# Reshaping a minibinder against YlbF

The target is the cell fate regulator YlbF (YheA/YmcA/DUF963 family) from Eubacteriaceae.

Target sequence: MKNIYDEAHNLAQAIKESPEGQRFREAQDRLKASPDSERMAKDFFAKQMMVQTRQMMGQELSQEEIADFNIQATAVMGNPDVAQYIQAQMAFITIYQDVLKIVNDAAGIDMDFFGNAGA

Starting binder: SEDLAEWVAKAALRLMDEVDDAESGEEAKEIIKAYRKEFKPELFERYASGEITDKEFKALKKVMKLAFLYAYFIALEIAEREEEERQ

Folding the sequences together gives this model.
């Protein structure tokens, strides 16, 4: 009979050792070595959230908002540490969500980020 | 009159800044817990009262879900480095 806590520890270790986990850890380390790059990444993430929220709500972006986003996106693409970090972050979030889906589907549980069962 | 898109983006940025500045993994986790305790009831109250629409509620929830996930990974990274330093 399998011990669920042993398997959970094995899963946690597999996530840490995954290519996505390792790349994310490495990208985090490079980003933290540069406060300017770290600030750029956070500012871009916040801008993406604002843009995504407007789009999901059916709101138009102003010409100023589009210009600001394009400027930040260009700066990000020109900074390899920030660009690699964003790519690694998205890849890691994807595998983490895939793993959570497998566990939730097997258990018949629907949990969100807020720790509640269901919406 | 409140710009919900700007509001959520500012909340996410503040969360990330505070978690990055935490002195320990435990402090980082307490910061995330505090934000969750404040944000979640406010969001649901606005939705239940009709202040925000279904579409707005779903957008804010999805965006903050990503912000909390990012913050949790930072907190775990801080905690892991503390453990490595003890070994």
């Amino acid at each position: 009979m399998k011990n669920i806590y042993d398997e959970a520890h094995n899963l946690a270790q597999a996530i840490k050792e995954s290519p996505e986990g390792q790349r994310f850890r490495e990208a985090q380390d490079r980003l933290k070595a540069s406060p300017d790059s770290e600030r750029m990444a956070k500012d871009f993430f916040a801008k993406q959230m604002m843009v995504q929220t407007r789009q999901m709500m059916g709101q138009e972006l102003s010409q100023e908002e589009i210009a600001d986003f394009n400027i930040q996106a260009t700066a990000v693409m020109g900074n390899p540490d920030v660009a690699q970090y964003i790519q690694a972050q998205m890849a890691f979030i994807t595998i983490y969500q895939d793993v959570l889906k497998i566990v939730n589907d097997a258990a018949g549980i629907d949990m969100d980020f807020f720790g509640n069962a269901g919406a | 009159s409140e710009d919900l898109a700007e509001w959520v983006a500012k909340a996410a940025l503040r969360l990330m800044d505070e978690v990055d500045d935490a002195e320990s993994g435990e402090e980082a986790k307490e910061i995330i817990k505090a934000y969750r305790k404040e944000f979640k009831p406010e969001l649901f109250e606005r939705y239940a009262s009709g202040e925000i629409t279904d579409k707005e509620f779903k957008a804010l929830k999805k965006v903050m879900k990503l912000a909390f996930l990012y913050a949790y990974f930072i907190a775990l990274e801080i905690a892991e480095r503390e453990e490595e330093e003890r070994q």

All structures and binding effects here come from computation, not from experiment.

## Charged edges and helix 3

True or false: D3S with R81Q would cost the binder some of its binding. Prediction: true, and the loss is large.

In the parent (the best design so far), loop residue Asp3 forms a salt bridge with target Arg54, and Arg81 on helix 3 forms one with target Asp29. Ser3 finds no lasting partner, while Gln81 hydrogen-bonds to target Lys32. Losing the charge pairs probably outweighs relieving repulsion between Arg81 and target Arg25, though neither substitution is tested alone.

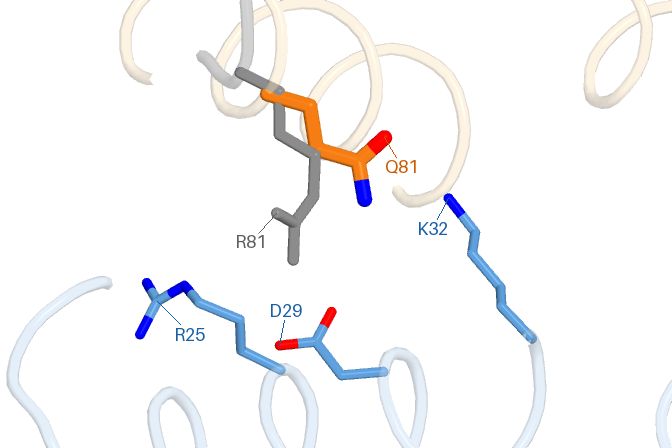
R81Q near target Arg25, Asp29 and Lys32, with the old side chain gray, the new one orange and the target's residues blue. In every panel, a dashed line is a polar contact in that particular model; the text counts only contacts that most of the models share.

Does the L60F, R81N mutant bind more tightly than the parent? Prediction: no, far less tightly.

Leu60 on helix 3 only grazes target Thr53. The mutant cannot be placed reliably on the target, so it has no contacts to interpret. A bulkier residue at 60 or the loss of Arg81 could be responsible.

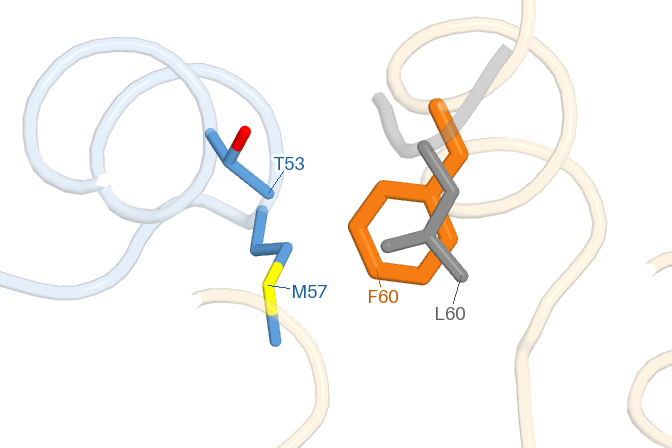
L60F beside target Thr53 and Met57.

Does V63Q with F73L do anything to binding at all? Prediction: yes, it strengthens it.

Val63 on helix 3 rests against target Met49, Gln52 and Thr53. Glutamine reaches Met56 too, and hydrogen-bonds to Gln52, Thr53 and the Met49 backbone, which plausibly suits this partly polar patch. Further along, Leu73 keeps the phenylalanine's contacts with target Phe92 and Ile93 but not Phe24 or Tyr96. The credit cannot be divided, and both substitutions enter the parent.

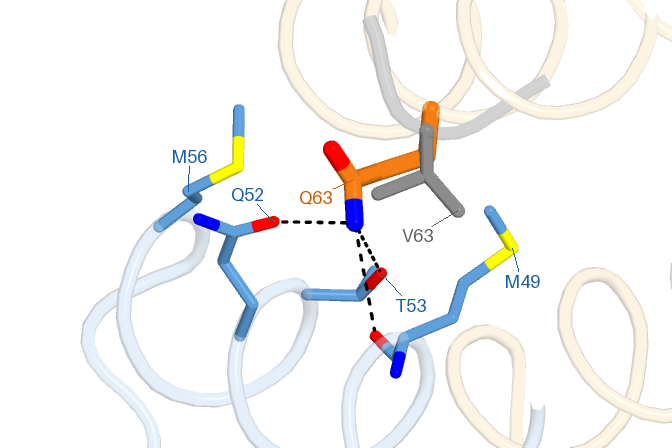
V63Q among target Met49, Gln52, Thr53 and Met56.

True or false: E77Y would boost the binder's affinity. Prediction: true, affinity goes up.

Glu77 on helix 3 touches only target Gln28. Tyrosine spreads across Arg25, Gln28, Asp29 and Lys32 and hydrogen-bonds to Asp29. Its ring likely benefits from lying along these polar side chains, and a negative charge near Asp29 disappears. Tyr77 is carried forward.

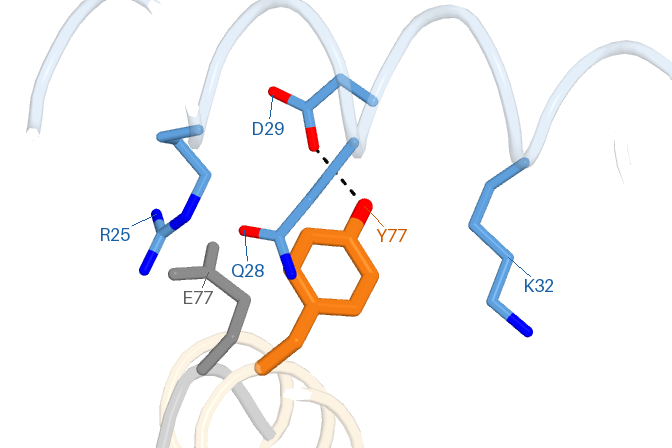
E77Y against target Arg25, Gln28, Asp29 and Lys32.

## Around the target's Met50 and Arg54

True or false: E6L would weaken binding. Prediction: false, binding is retained.

Glu6 on helix 1 lies near the like-charged target Glu65, although some models pair it with Arg54. Leucine drops the charge and merely brushes Met50, apparently gaining little. The parent stays.

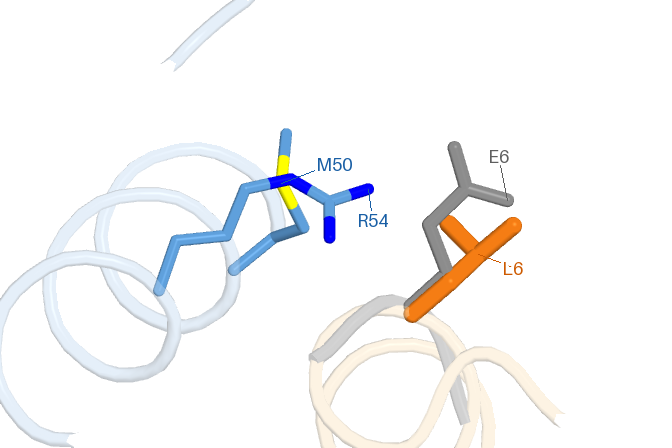
E6L near target Met50 and Arg54.

Does the E6K, K55R mutant hold the target more tightly than the parent? Prediction: no, about as tightly.

Lys6 exchanges one like-charged target neighbor, Glu65, for another, Arg54. On helix 3, Arg55 keeps the lysine's contact with target Met57 and adds Met56, including a backbone hydrogen bond. Meanwhile, binder Gln63 loses its bond to target Gln52. Neither substitution is kept.

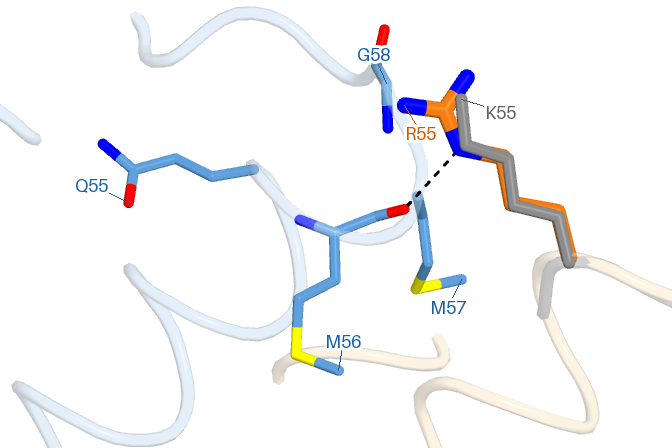
K55R beside target Gln55, Met56, Met57 and Gly58.

## Along helix 3

Does L76W with E80V affect binding? Prediction: yes, it strengthens it.

Leu76 has no stable contact, whereas tryptophan reaches target Lys16, Gly21, Phe24, Arg25 and Phe92. Val80 gives up the glutamate's salt bridge to Arg25 but lies against both Arg25 and Lys16. A large ring filling unused, partly aromatic surface is an appealing explanation, though the substitutions are only tested together. Both join the parent.

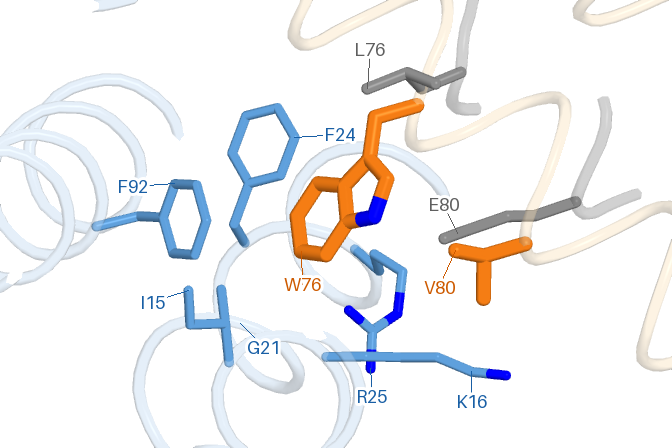
L76W and E80V with target Ile15, Lys16, Gly21, Phe24, Arg25 and Phe92.

True or false: K62L would raise affinity. Prediction: false, affinity stays level.

Like the lysine, Leu62 leans on target Met56, and it adds Phe114. However, binder Gln63 loses hydrogen bonds to target Thr53 and the Met49 backbone, perhaps offsetting the extra hydrophobic contact. Lys62 stays.

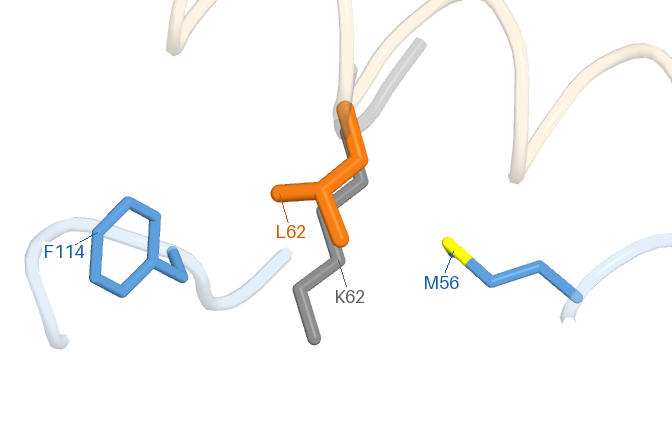
K62L with target Met56 and Phe114.

True or false: A5I with Y77K would cost the binder some binding. Prediction: true, binding weakens.

On helix 1, Ile5 adds target Met57 to the alanine's contacts with Met50, Thr53 and Arg54, but binder Leu4 and Val8 lose contacts nearby. Lys77 gains a salt bridge to target Asp29 and a hydrogen bond to Gln28, yet no longer touches Lys32. Crowding at 5 or the missing ring at 77 could explain the decline, and both substitutions are dropped.

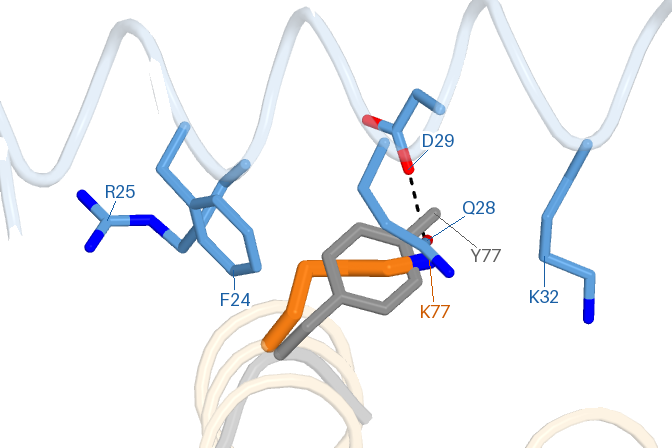
Y77K near target Phe24, Arg25, Gln28, Asp29 and Lys32.

## The face of helix 1

Does the D20Q mutant bind more tightly than the parent? Prediction: no, just as tightly.

Asp20 pairs with target Lys42 but sits close to the negative Glu38. Glutamine touches both without a charge, so lost attraction and relieved repulsion may cancel. Asp20 remains.

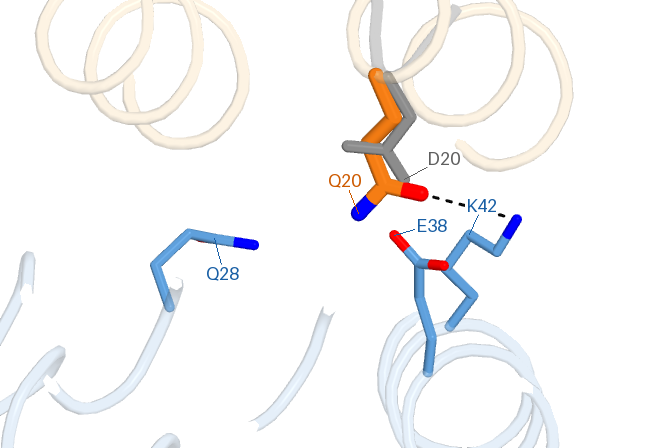
D20Q near target Gln28, Glu38 and Lys42.

Does M16E do anything to binding? Prediction: not really, it's neutral.

Met16 makes only glancing contact with target Lys42 and Phe45. Glutamate settles against Lys42 without forming a salt bridge, suggesting that a nearby opposite charge is not enough. The parent is unchanged.

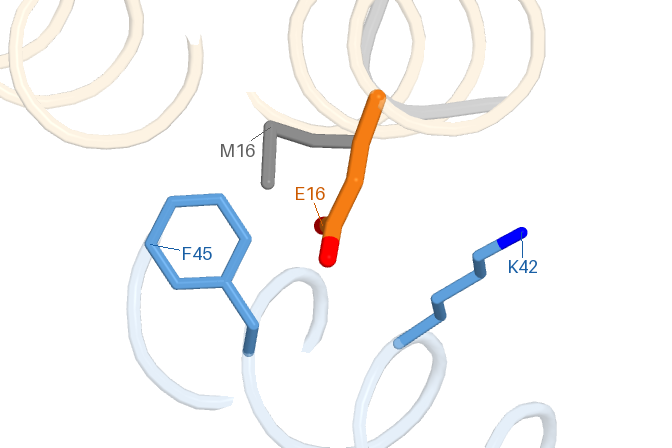
M16E beside target Lys42 and Phe45.

True or false: V8F with K55V would improve affinity. Prediction: false, affinity holds steady.

Val8 touches target Met49 and Thr53, while the larger phenylalanine keeps only Met49. Over on helix 3, Val55 meets target Met57 as the lysine does. The added hydrophobicity seems to find no new surface, and neither substitution is adopted.

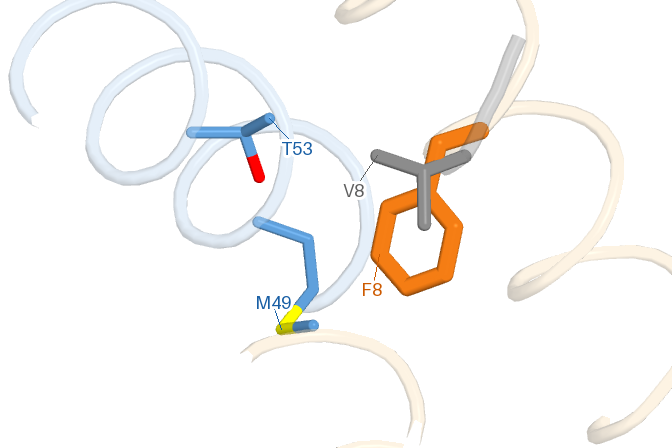
V8F next to target Met49 and Thr53.

True or false: L4I would cost the binder some of its grip. Prediction: true, binding drops.

Leu4 rests on target Met57, but isoleucine makes no consistent contact. Binder Ala5 also loses target Met50, and Ala59 loses Met57. Moving the side chain's branch closer to the backbone probably spoils the fit, even at identical size. Leu4 stays.

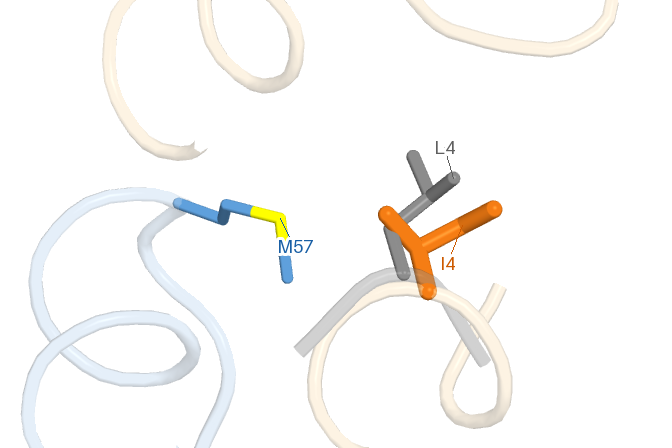
L4I beside target Met57.

## Around the target's Phe45 and Gln89

Does the V8M, L73N mutant bind more tightly than the parent? Prediction: no, about equally.

Met8 preserves the valine's contacts with target Met49 and Thr53. Asn73 still touches target Phe24 and Phe92, and trades the leucine's Ile93 contact for a hydrogen bond to Gln89. That polar partner may compensate for a less hydrophobic side chain. The parent stands.

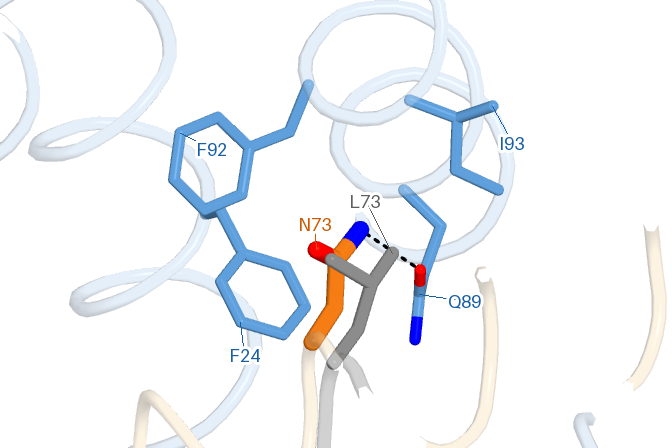
L73N among target Phe24, Gln89, Phe92 and Ile93.

Does E6A with Y70F change binding at all? Prediction: not appreciably.

Ala6 forfeits the glutamate's salt bridge to target Arg54 and only skims Met50. On helix 3, Phe70 reproduces the tyrosine's contacts with target Phe45, Gln89 and Ile93, so the hydroxyl looks dispensable. Neither substitution is carried forward.

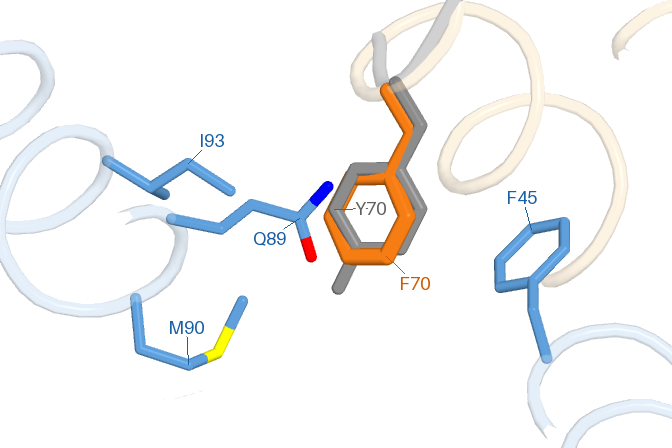
Y70F with target Phe45, Gln89, Met90 and Ile93.

True or false: R36M with Y70R would boost affinity. Prediction: false, it stays level.

On helix 2, Arg36 hardly reaches target Ala119, and methionine finds no regular partner. Arg70 loses target Ile93 but keeps Phe45 and Gln89, hydrogen-bonding to Gln48 and Gln89. Polar bonds may stand in for the ring, and the parent is kept.

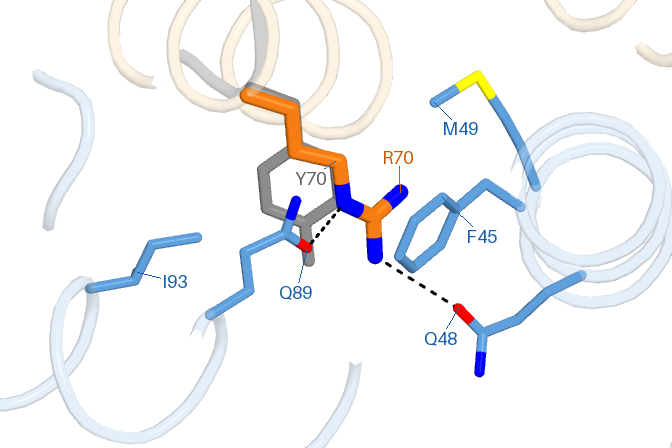
Y70R among target Phe45, Gln48, Met49, Gln89 and Ile93.

True or false: A59N with Y70Q would weaken binding. Prediction: false, binding is preserved.

On helix 3, Asn59 keeps the alanine's contact with target Met56 but loses Met57. Gln70, like arginine, gives up target Ile93 while touching Phe45 and hydrogen-bonding to Gln89. This again suggests that position 70 need not be aromatic. Both substitutions are set aside.

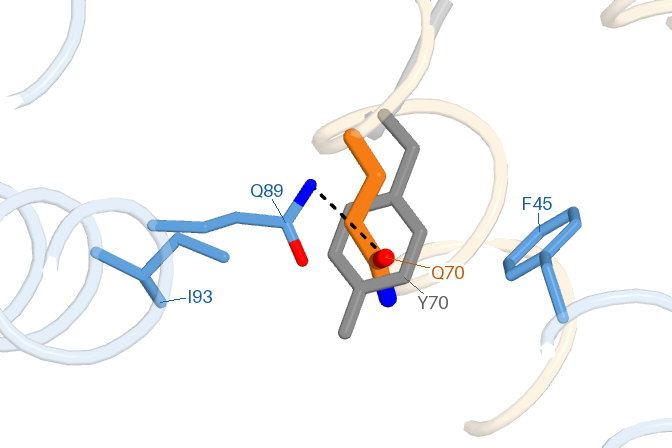
Y70Q beside target Phe45, Gln89 and Ile93.

Does the L13K, Y72H mutant bind more tightly than the parent? Prediction: no, much the same.

On helix 1, Lys13 retains the leucine's contacts with target Lys42 and Ala46 and adds a salt bridge to Asp43. Binder Asp17 loses its bridge to target Arg39, possibly evening things out. Neither tyrosine nor histidine at 72, on helix 3, engages the target consistently. The parent carries on.

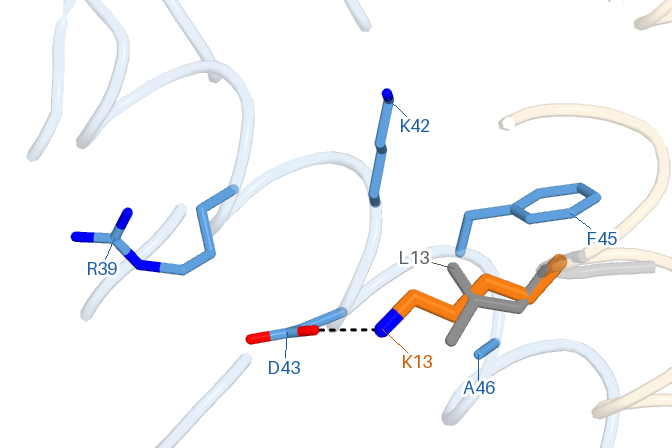
L13K near target Arg39, Lys42, Asp43, Phe45 and Ala46.

Does A67G with Y72E make any difference to binding? Prediction: not really.

Ala67 on helix 3 lightly touches target Phe45 and Met49, and glycine just grazes Met49. Glu72, like the tyrosine, has no firm target partner. Both positions seem to contribute little, and neither substitution is kept.

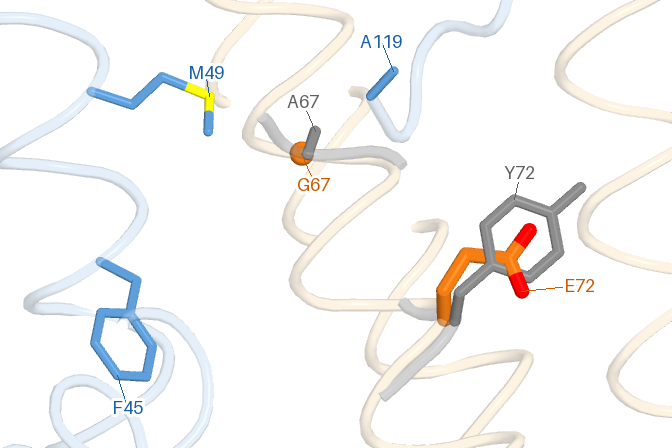
A67G and Y72E with target Phe45, Met49 and Ala119.

## What this target wants

The best design carries V63Q, F73L, L76W, E77Y and E80V. It has a confidently modelled interface and is predicted to bind far better than the starting binder.

Final sequence: SEDLAEWVAKAALRLMDEVDDAESGEEAKEIIKAYRKEFKPELFERYASGEITDKEFKALKKQMKLAFLYAYLIAWYIAVREEEERQ

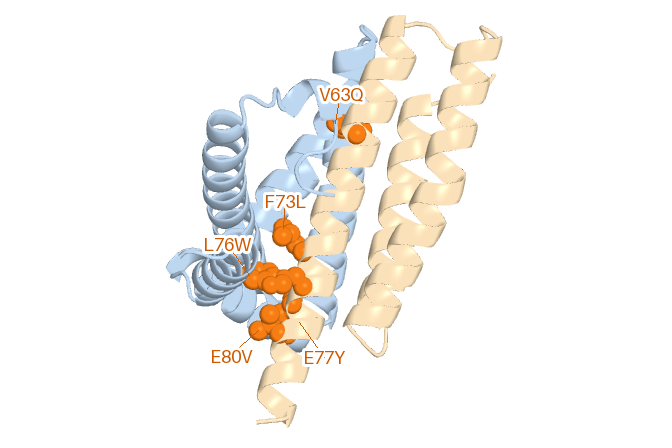
The final complex, with the target pale blue, the binder pale orange and side chains that differ from the start as orange spheres.

The predictions favor large aromatics on helix 3: Trp76 against target Phe24 and Phe92, and Tyr77 across the polar stretch from Arg25 to Lys32, with a compact Val80 alongside. They also favor hydrogen-bonding Gln63 near target Gln52 and Thr53, introduced together with Leu73. Of these gains, only Tyr77's is shown on its own.

On helix 1, they favor Leu4 against target Met57, where even isoleucine is a poorer fit. It also looks prudent to keep Ala5 small and to preserve the salt bridges of Asp3 and Arg81, and to avoid phenylalanine at 60, although that evidence comes from paired substitutions.

Binder positions 6, 8, 55, 70 and 72 accept varied side chains with little predicted change. Extra charges or hydrophobic bulk bring no consistent benefit, so the predictions argue against adding them where they merely replace existing contacts or disturb their neighbors.